Nanobody design against a LuxR C-terminal-related transcriptional regulator from Actinomycetes

Target sequence: MSTNSRTASLDAPALSPRERQIMIEWILSDRKSDVCGKLHIAPGTMNSHLSRIREKYDRVGRPAPTKAALLARALQDGYLDLHQL

Starting nanobody (both chains numbered sequentially): QVKLEESGGGLVQAGGSLRLSCAASGRTFSIFFVGWFRQTPGKERELVAAILMENDTTHYADSVKGRFTISRDNAKSTVYLQMNSLKPEDTAVYYCAALLRGSPQFYWGPGTQVTVSS

Computed backbone of the complex, before any changes:
């Protein structure tokens, strides 16, 4: 293997549209229960998605262990659009 | 590089007001996002208010909406947090944080203590 053909942008994790939505809502909420209520999901489902999001970022070498780190990742990757707030 | 320094914290009675300042120096033209975070012992820092430098779009945590206002003064490279109707639950160390274009991480100030007594 002669070269790694990564794009010019940062290595982005392969987040599903739902994972992306949950990530953004979590970043901008005080409590997980508020996200669960807004998105009509069970707490176990939310925790599973957050765990999967964290795994996907770990896999691309960009760990996001805290909410502040997730915010940085979302802004960096263009997932967060402040016009929607 | 950017350096951030918070000021304006202190002790205030419930129902009172404080204005926090976040002064930025260095490569301030690269800052595209500033947020105020707060932290109580044993918890992660939580976002309180944020401003996008491009168009002054703002965001507030539900717990502070209607009471806190984020703003900026372009001439002074300073972002403010006006905190009104303060509650004991607002007691925390308040940090400002900036994200620069081309940088993968937040630059943080050292923090300023806000204590709201009942």
């Amino acid at each position: 293997m002669s070269t790694n053909s990564r794009t010019a942008s940062l290595d982005a994790p392969a987040l599903s549209p739902r994972e992306r939505q949950i990530m953004i809502e979590w970043i901008l909420s005080d409590r997980k229960s508020d996200v669960c209520g807004k998105l009509h999901i069970a707490p176990g489902t939310m925790n599973s998605h957050l765990s999967r999001i964290r795994e996907k970022y770990d896999r691309v070498g960009r760990p996001a262990p805290t909410k502040a780190a997730l915010l940085a990742r979302a802004l960096q990757d263009g997932y967060l659009d402040l016009h929607q707030l | 590089q950017v350096k951030l320094e918070e000021s304006g914290g202190g002790l205030v009675q419930a129902g009172g007001s404080l204005r926090l300042s976040c002064a930025a120096s260095g490569r301030t033209f690269s800052i595209f996002f500033v947020g105020w975070f707060r932290q109580t012992p044993g918890k992660e820092r939580e976002l309180v208010a944020a401003i996008l430098m491009e168009n002054d779009t703002t965001h507030y945590a539900d717990s502070v909406k209607g009471r806190f206002t984020i703003s900026r003064d372009n001439a002074k490279s300073t972002v403010y947090l006006q905190m009104n109707s303060l509650k004991p639950e607002d007691t925390a160390v308040y940090y400002c944080a900036a994200l620069l274009r081309g940088s993968p991480q937040f630059y943080w100030g050292p923090g300023t203590q806000v204590t709201v007594s009942s």

All complexes here were modelled, so the structures and binding outcomes are predictions rather than measurements.

Round 1. For p.Leu99Gln, predicted target affinity was lower than for the starting design. Neither version settled into a reliable complex, so contacts could not explain the cost of making this CDR3 residue polar. The binder kept Leu99.

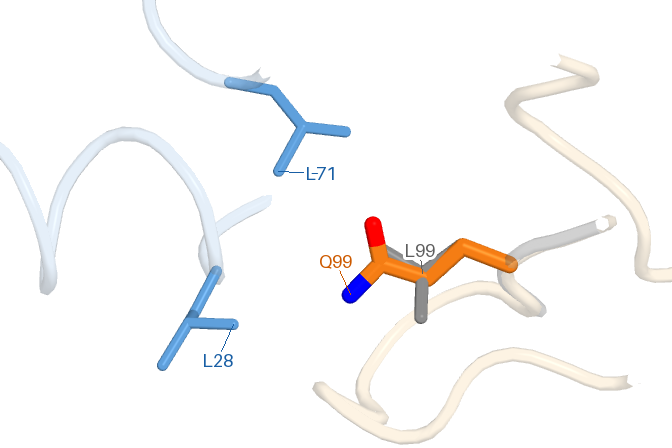
p.Leu99Gln near target Leu28 and Leu71, with the old binder laid onto the new pose (old side chain gray, new one orange, target residues blue). The close-ups each come from a single predicted structure, whose polar contacts are dashed; the text goes by what most predictions agree on, which may be fewer bonds.

Round 2. Placing p.Leu52Pro in the starting design shifted predicted binding unfavorably. Proline restricts the backbone and offers less hydrophobic reach than leucine, but with both poses uncertain, the cause at this CDR2 position stayed unclear. Leu52 was retained.

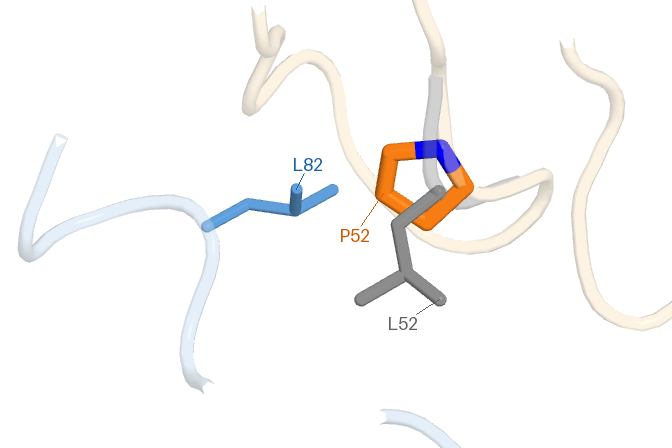
p.Leu52Pro near target Leu82, with the old binder superimposed on the new pose.

Round 3. The p.Ser103Ala variant outperformed the starting design in predicted binding. A credible pose emerged, with the backbone of Ala103 in CDR3 hydrogen bonding to target Gln76. Since the methyl group was not making that bond, it may have helped by influencing the loop's shape. This became the best design so far.

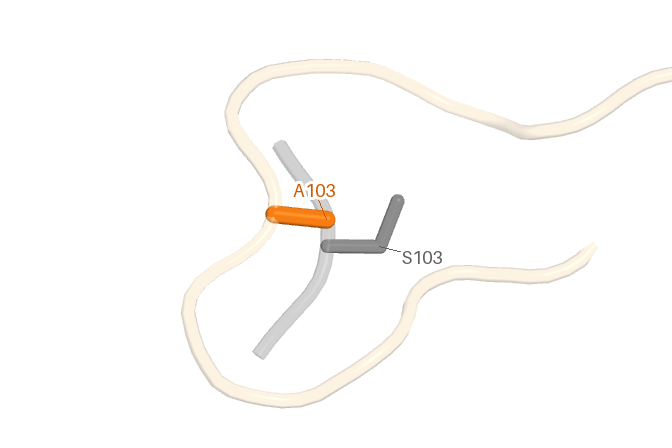
p.Ser103Ala, with no target residue near enough to draw.

Round 4. With p.Phe33Ala, the predicted consequence for complex formation was a loss. In CDR1, Phe33 had rested against target Leu71, Leu75 and Leu82, and with alanine the pose became unreliable. A methyl group probably could not cover that hydrophobic patch, and the mutation was dropped.

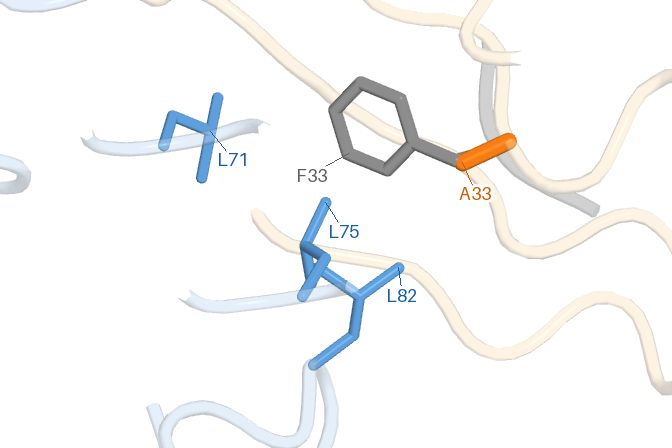
p.Phe33Ala with target Leu71, Leu75 and Leu82.

Round 5. Variant p.Ala50Lys behaved as a severely compromised binder in the model. Ala50 in CDR2 had made no consistent target contact, yet lysine left no dependable pose. The nearby target surface was rich in leucines, so the likely problem was burying a charge without a partner. Ala50 stayed.

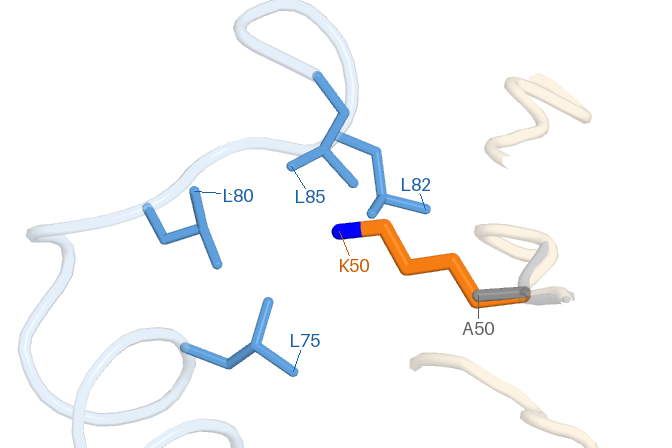
p.Ala50Lys laid onto the earlier design's pose, beside target Leu75, Leu80, Leu82 and Leu85.

Round 6. For p.Phe33Tyr, the computed binding result was a loss relative to the best design so far. The phenylalanine's fit against target Leu71, Leu75 and Leu82 gave way to an uncertain pose. Tyrosine preserved the ring, which suggested that its hydroxyl was too polar or too bulky for this spot. It was not kept.

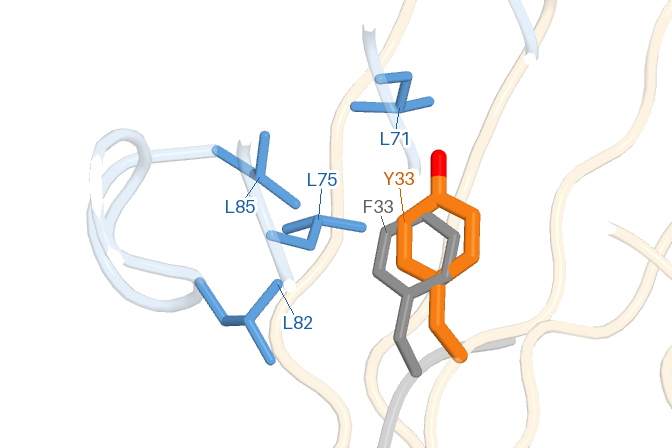
p.Phe33Tyr with target Leu71, Leu75, Leu82 and Leu85.

Round 7. For p.Gln105Asp, predicted affinity was much higher than for the best design so far. Gln105 in CDR3 had only grazed target Arg73 and Gln76, whereas aspartate formed a salt bridge with Arg73. Elsewhere, binder Glu46 replaced binder Asp62 as a like charge near target Asp30. The bridge may have contributed, though the pose also adjusted beyond it. Asp105 was carried forward.

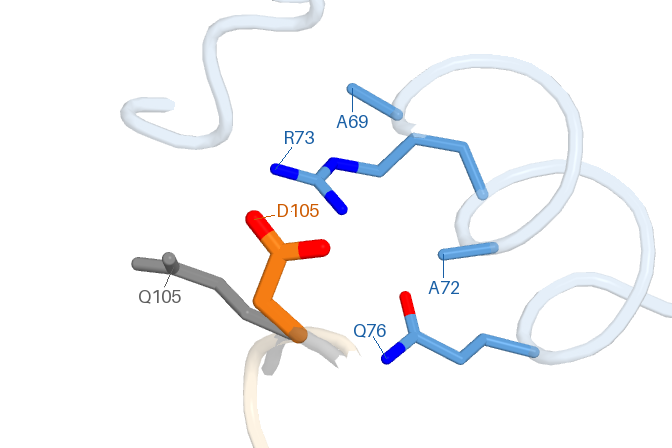
p.Gln105Asp with target Ala69, Ala72, Arg73 and Gln76.

Round 8. Introducing p.Thr57Ser left predicted binding about where it was. Thr57 in CDR2 had leaned on target Leu82 and His83, and serine, a methyl group smaller, only brushed them. That packing apparently mattered little, and with nothing gained, threonine remained.

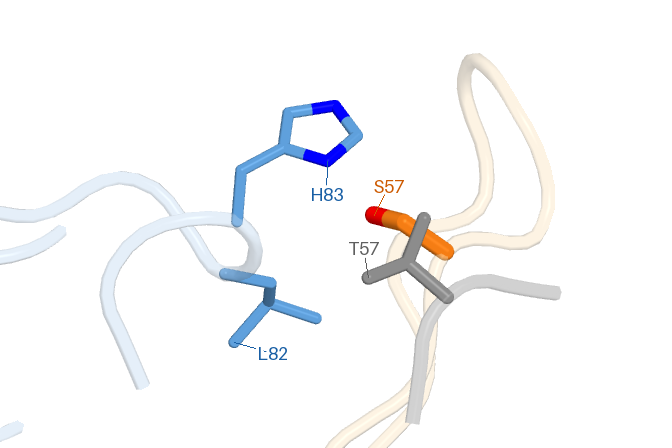
p.Thr57Ser with target Leu82 and His83.

Round 9. The p.Thr58Phe variant paralleled the best design so far in predicted binding. Neither side chain at this CDR2 position made lasting contact with the target, so the added ring presumably had nothing to bury itself against. The mutation was set aside.

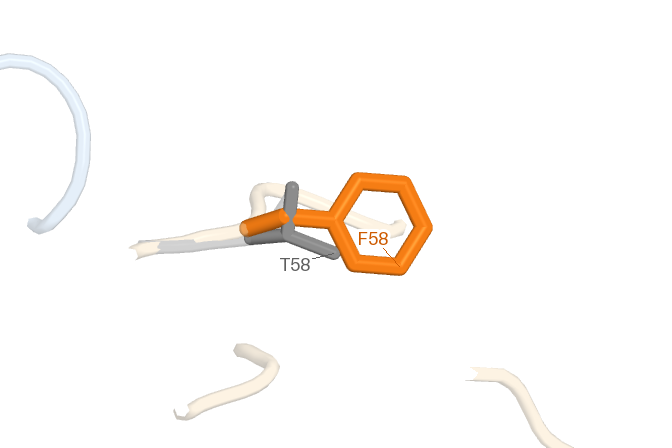
p.Thr58Phe, where no target residue lies close enough to show.

Round 10. With p.Phe106Arg, the modelled effect on complex formation was a large loss. Phe106 in CDR3 had lain against target Leu71 and Ala72, and arginine left the complex poorly defined. A flexible, charged side chain was probably a bad match for that nonpolar helix face. Phe106 stayed.

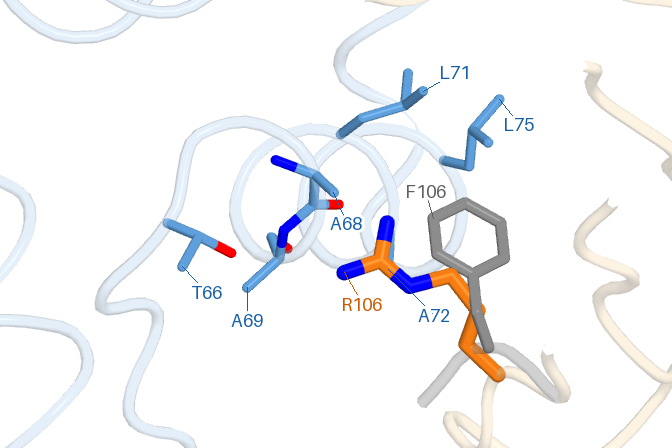
p.Phe106Arg placed on the earlier design's pose, with target Thr66, Ala68, Ala69, Leu71, Ala72 and Leu75.

Round 11. Variant p.Phe33Val was predicted to be a much poorer binder. Where phenylalanine had reached target Leu71, Leu75 and Leu82, valine managed only a glancing contact with Leu82, and it was rejected. Together with alanine and tyrosine, this suggested that the position needed both the ring's reach and a nonpolar tip.

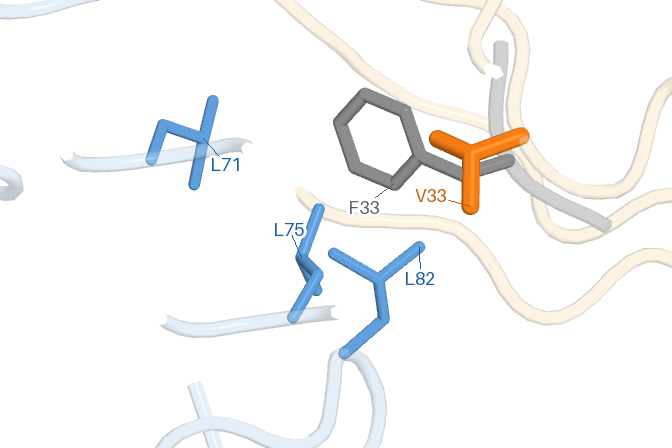
p.Phe33Val with target Leu71, Leu75 and Leu82.

Round 12. For p.Ala50Met, the computed binding result was a gain over the best design so far. Methionine reached target Leu71 and Leu82, which alanine had not engaged. Binder Phe33 gave up its contact with target Leu82, binder His59 lost target Leu85, and binder Glu46 moved away from the like charge of target Asp30. Given the lysine result, the site seemed to welcome a long side chain provided it was nonpolar. Met50 was adopted.

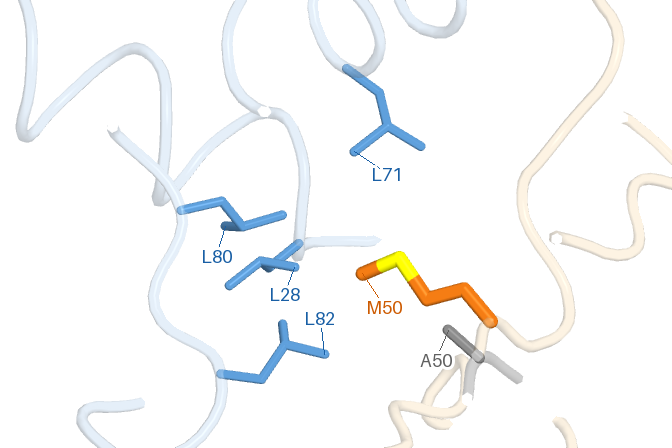
p.Ala50Met with target Leu28, Leu71, Leu80 and Leu82.

Round 13. For p.Phe32Asp, predicted affinity was lower than for the best design so far. Phe32 in CDR1 had covered target Leu75, while aspartate held no stable contact. Trading a ring for a short, charged group probably left that leucine more exposed. Phe32 was retained.

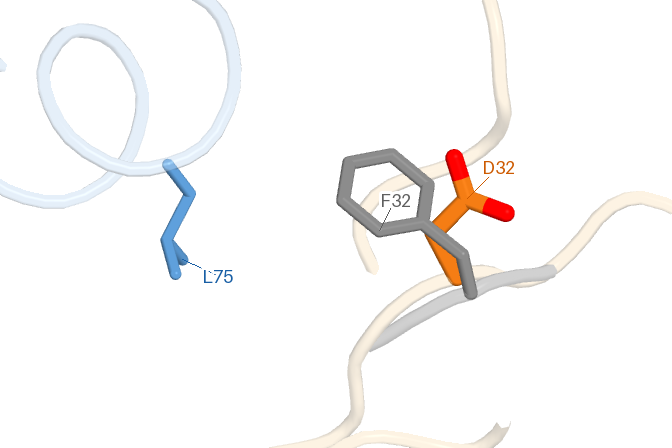
p.Phe32Asp with target Leu75.

Round 14. Placing p.Asp105Leu in the best design so far left predicted binding essentially unchanged. The salt bridge to target Arg73 disappeared, and leucine merely skimmed Arg73 and Gln76. The bridge thus looked dispensable in this background, which by now included Met50. The contacts did not explain why leucine matched aspartate when glutamine had fared so much worse. Asp105 stayed.

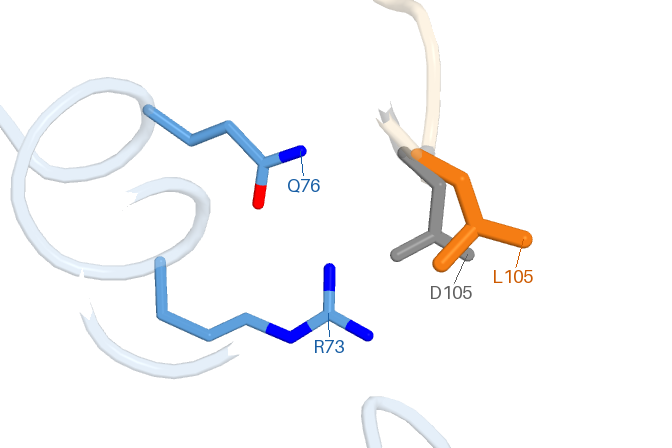
p.Asp105Leu with target Arg73 and Gln76.

Round 15. The p.Phe106Tyr variant outperformed the best design so far in predicted binding. Phenylalanine had contacted target Ala68, Leu71, Ala72 and Leu75. Tyrosine kept the packing against the alanines and added hydrogen bonding to their backbone, while letting go of the leucines. Binder Trp108 also lost contact with target Ala68. The new polar interactions plausibly outweighed the lost packing, and Tyr106 was carried forward.

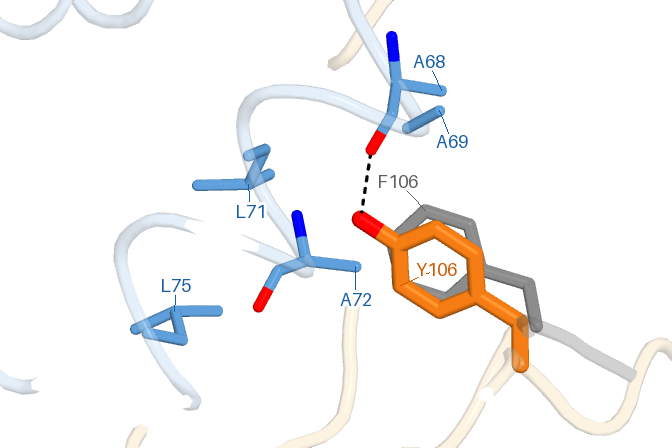
p.Phe106Tyr with target Ala68, Ala69, Leu71, Ala72 and Leu75.

Round 16. With p.Asn55Gln, the model showed no real difference in complex formation. Asn55 in CDR2 had hydrogen bonded to target His83, which the longer glutamine hardly met, while binder Thr57 picked up packing against His83. Either the bond was worth little or that packing compensated. Asn55 remained.

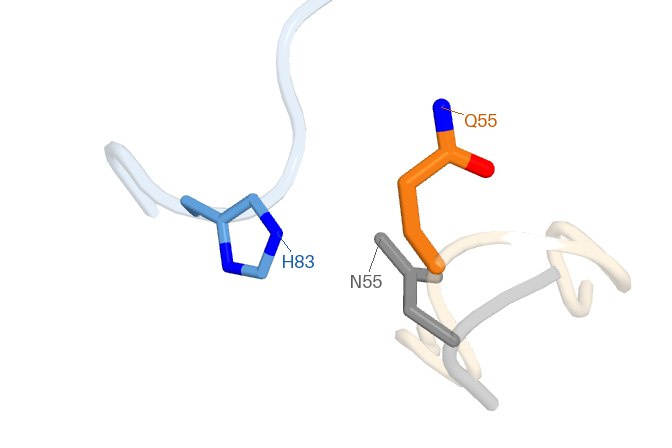
p.Asn55Gln with target His83.

Round 17. Variant p.Asn55Asp was predicted to bind about as well as the best design so far. Aspartate, close to asparagine in shape, preserved the hydrogen bond to target His83. Its charge brought no evident benefit, so it was not adopted.

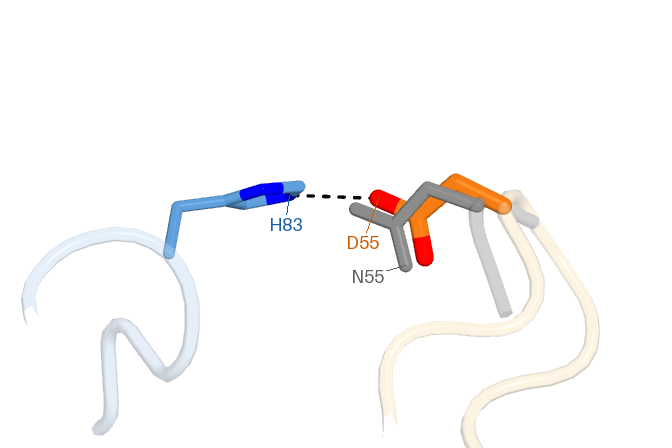
p.Asn55Asp with target His83.

Round 18. For p.Tyr106Gly, the computed binding result was a large loss relative to the best design so far. Tyrosine's packing and hydrogen bonding at target Ala68 and Ala72 were gone, and no trustworthy pose remained. Glycine probably both emptied the site and loosened CDR3, so Tyr106 was kept.

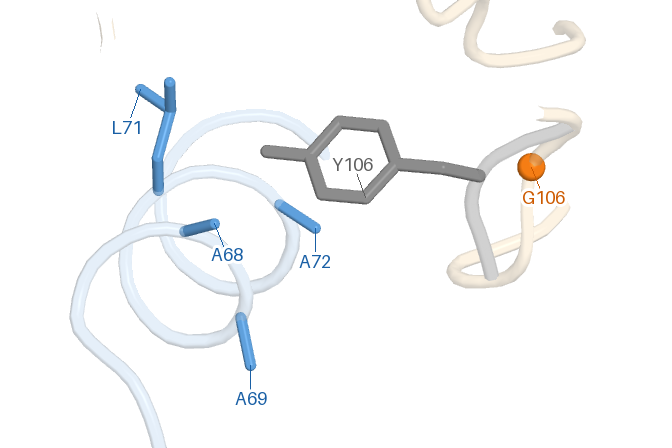
p.Tyr106Gly overlaid on the earlier design's pose, with target Ala68, Ala69, Leu71 and Ala72.

The best design overall came from round 15 and carried p.Ala50Met/p.Ser103Ala/p.Gln105Asp/p.Phe106Tyr. It had a confidently modelled interface and far better predicted binding than the start.

Final nanobody: QVKLEESGGGLVQAGGSLRLSCAASGRTFSIFFVGWFRQTPGKERELVAMILMENDTTHYADSVKGRFTISRDNAKSTVYLQMNSLKPEDTAVYYCAALLRGAPDYYWGPGTQVTVSS

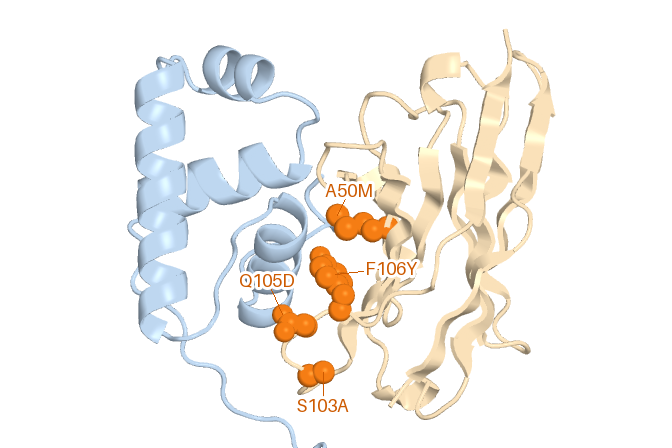
The whole final complex, with the target in pale blue, the binder in pale orange and side chains that differ from the start as orange spheres.

For this target, the predictions favor nonpolar coverage of its Leu71, Leu75 and Leu82. On the binder, that means phenylalanine at positions 32 and 33 and methionine at 50, supported by Leu52, Leu99 and the untested framework residues Phe37 and Leu47. Position 106 favors an aromatic ring, preferably tyrosine, which can also hydrogen bond to the backbone of target Ala68 and Ala72. Alanine is preferred over serine at 103, where the CDR3 backbone meets target Gln76. At 105, aspartate pairs with target Arg73, although leucine did about as well. Binder positions 55, 57 and 58 tolerated the substitutions tried.

The predictions argue against putting charge beside the hydrophobic patch (binder positions 32, 50 and 106), shrinking the rings at 33 or 106, and using glutamine at 99 or proline at 52. They also favor judging each hydroxyl by its surroundings: replacing phenylalanine with tyrosine helped at 106, where backbone partners were within reach, and hurt at 33, among the target's leucines.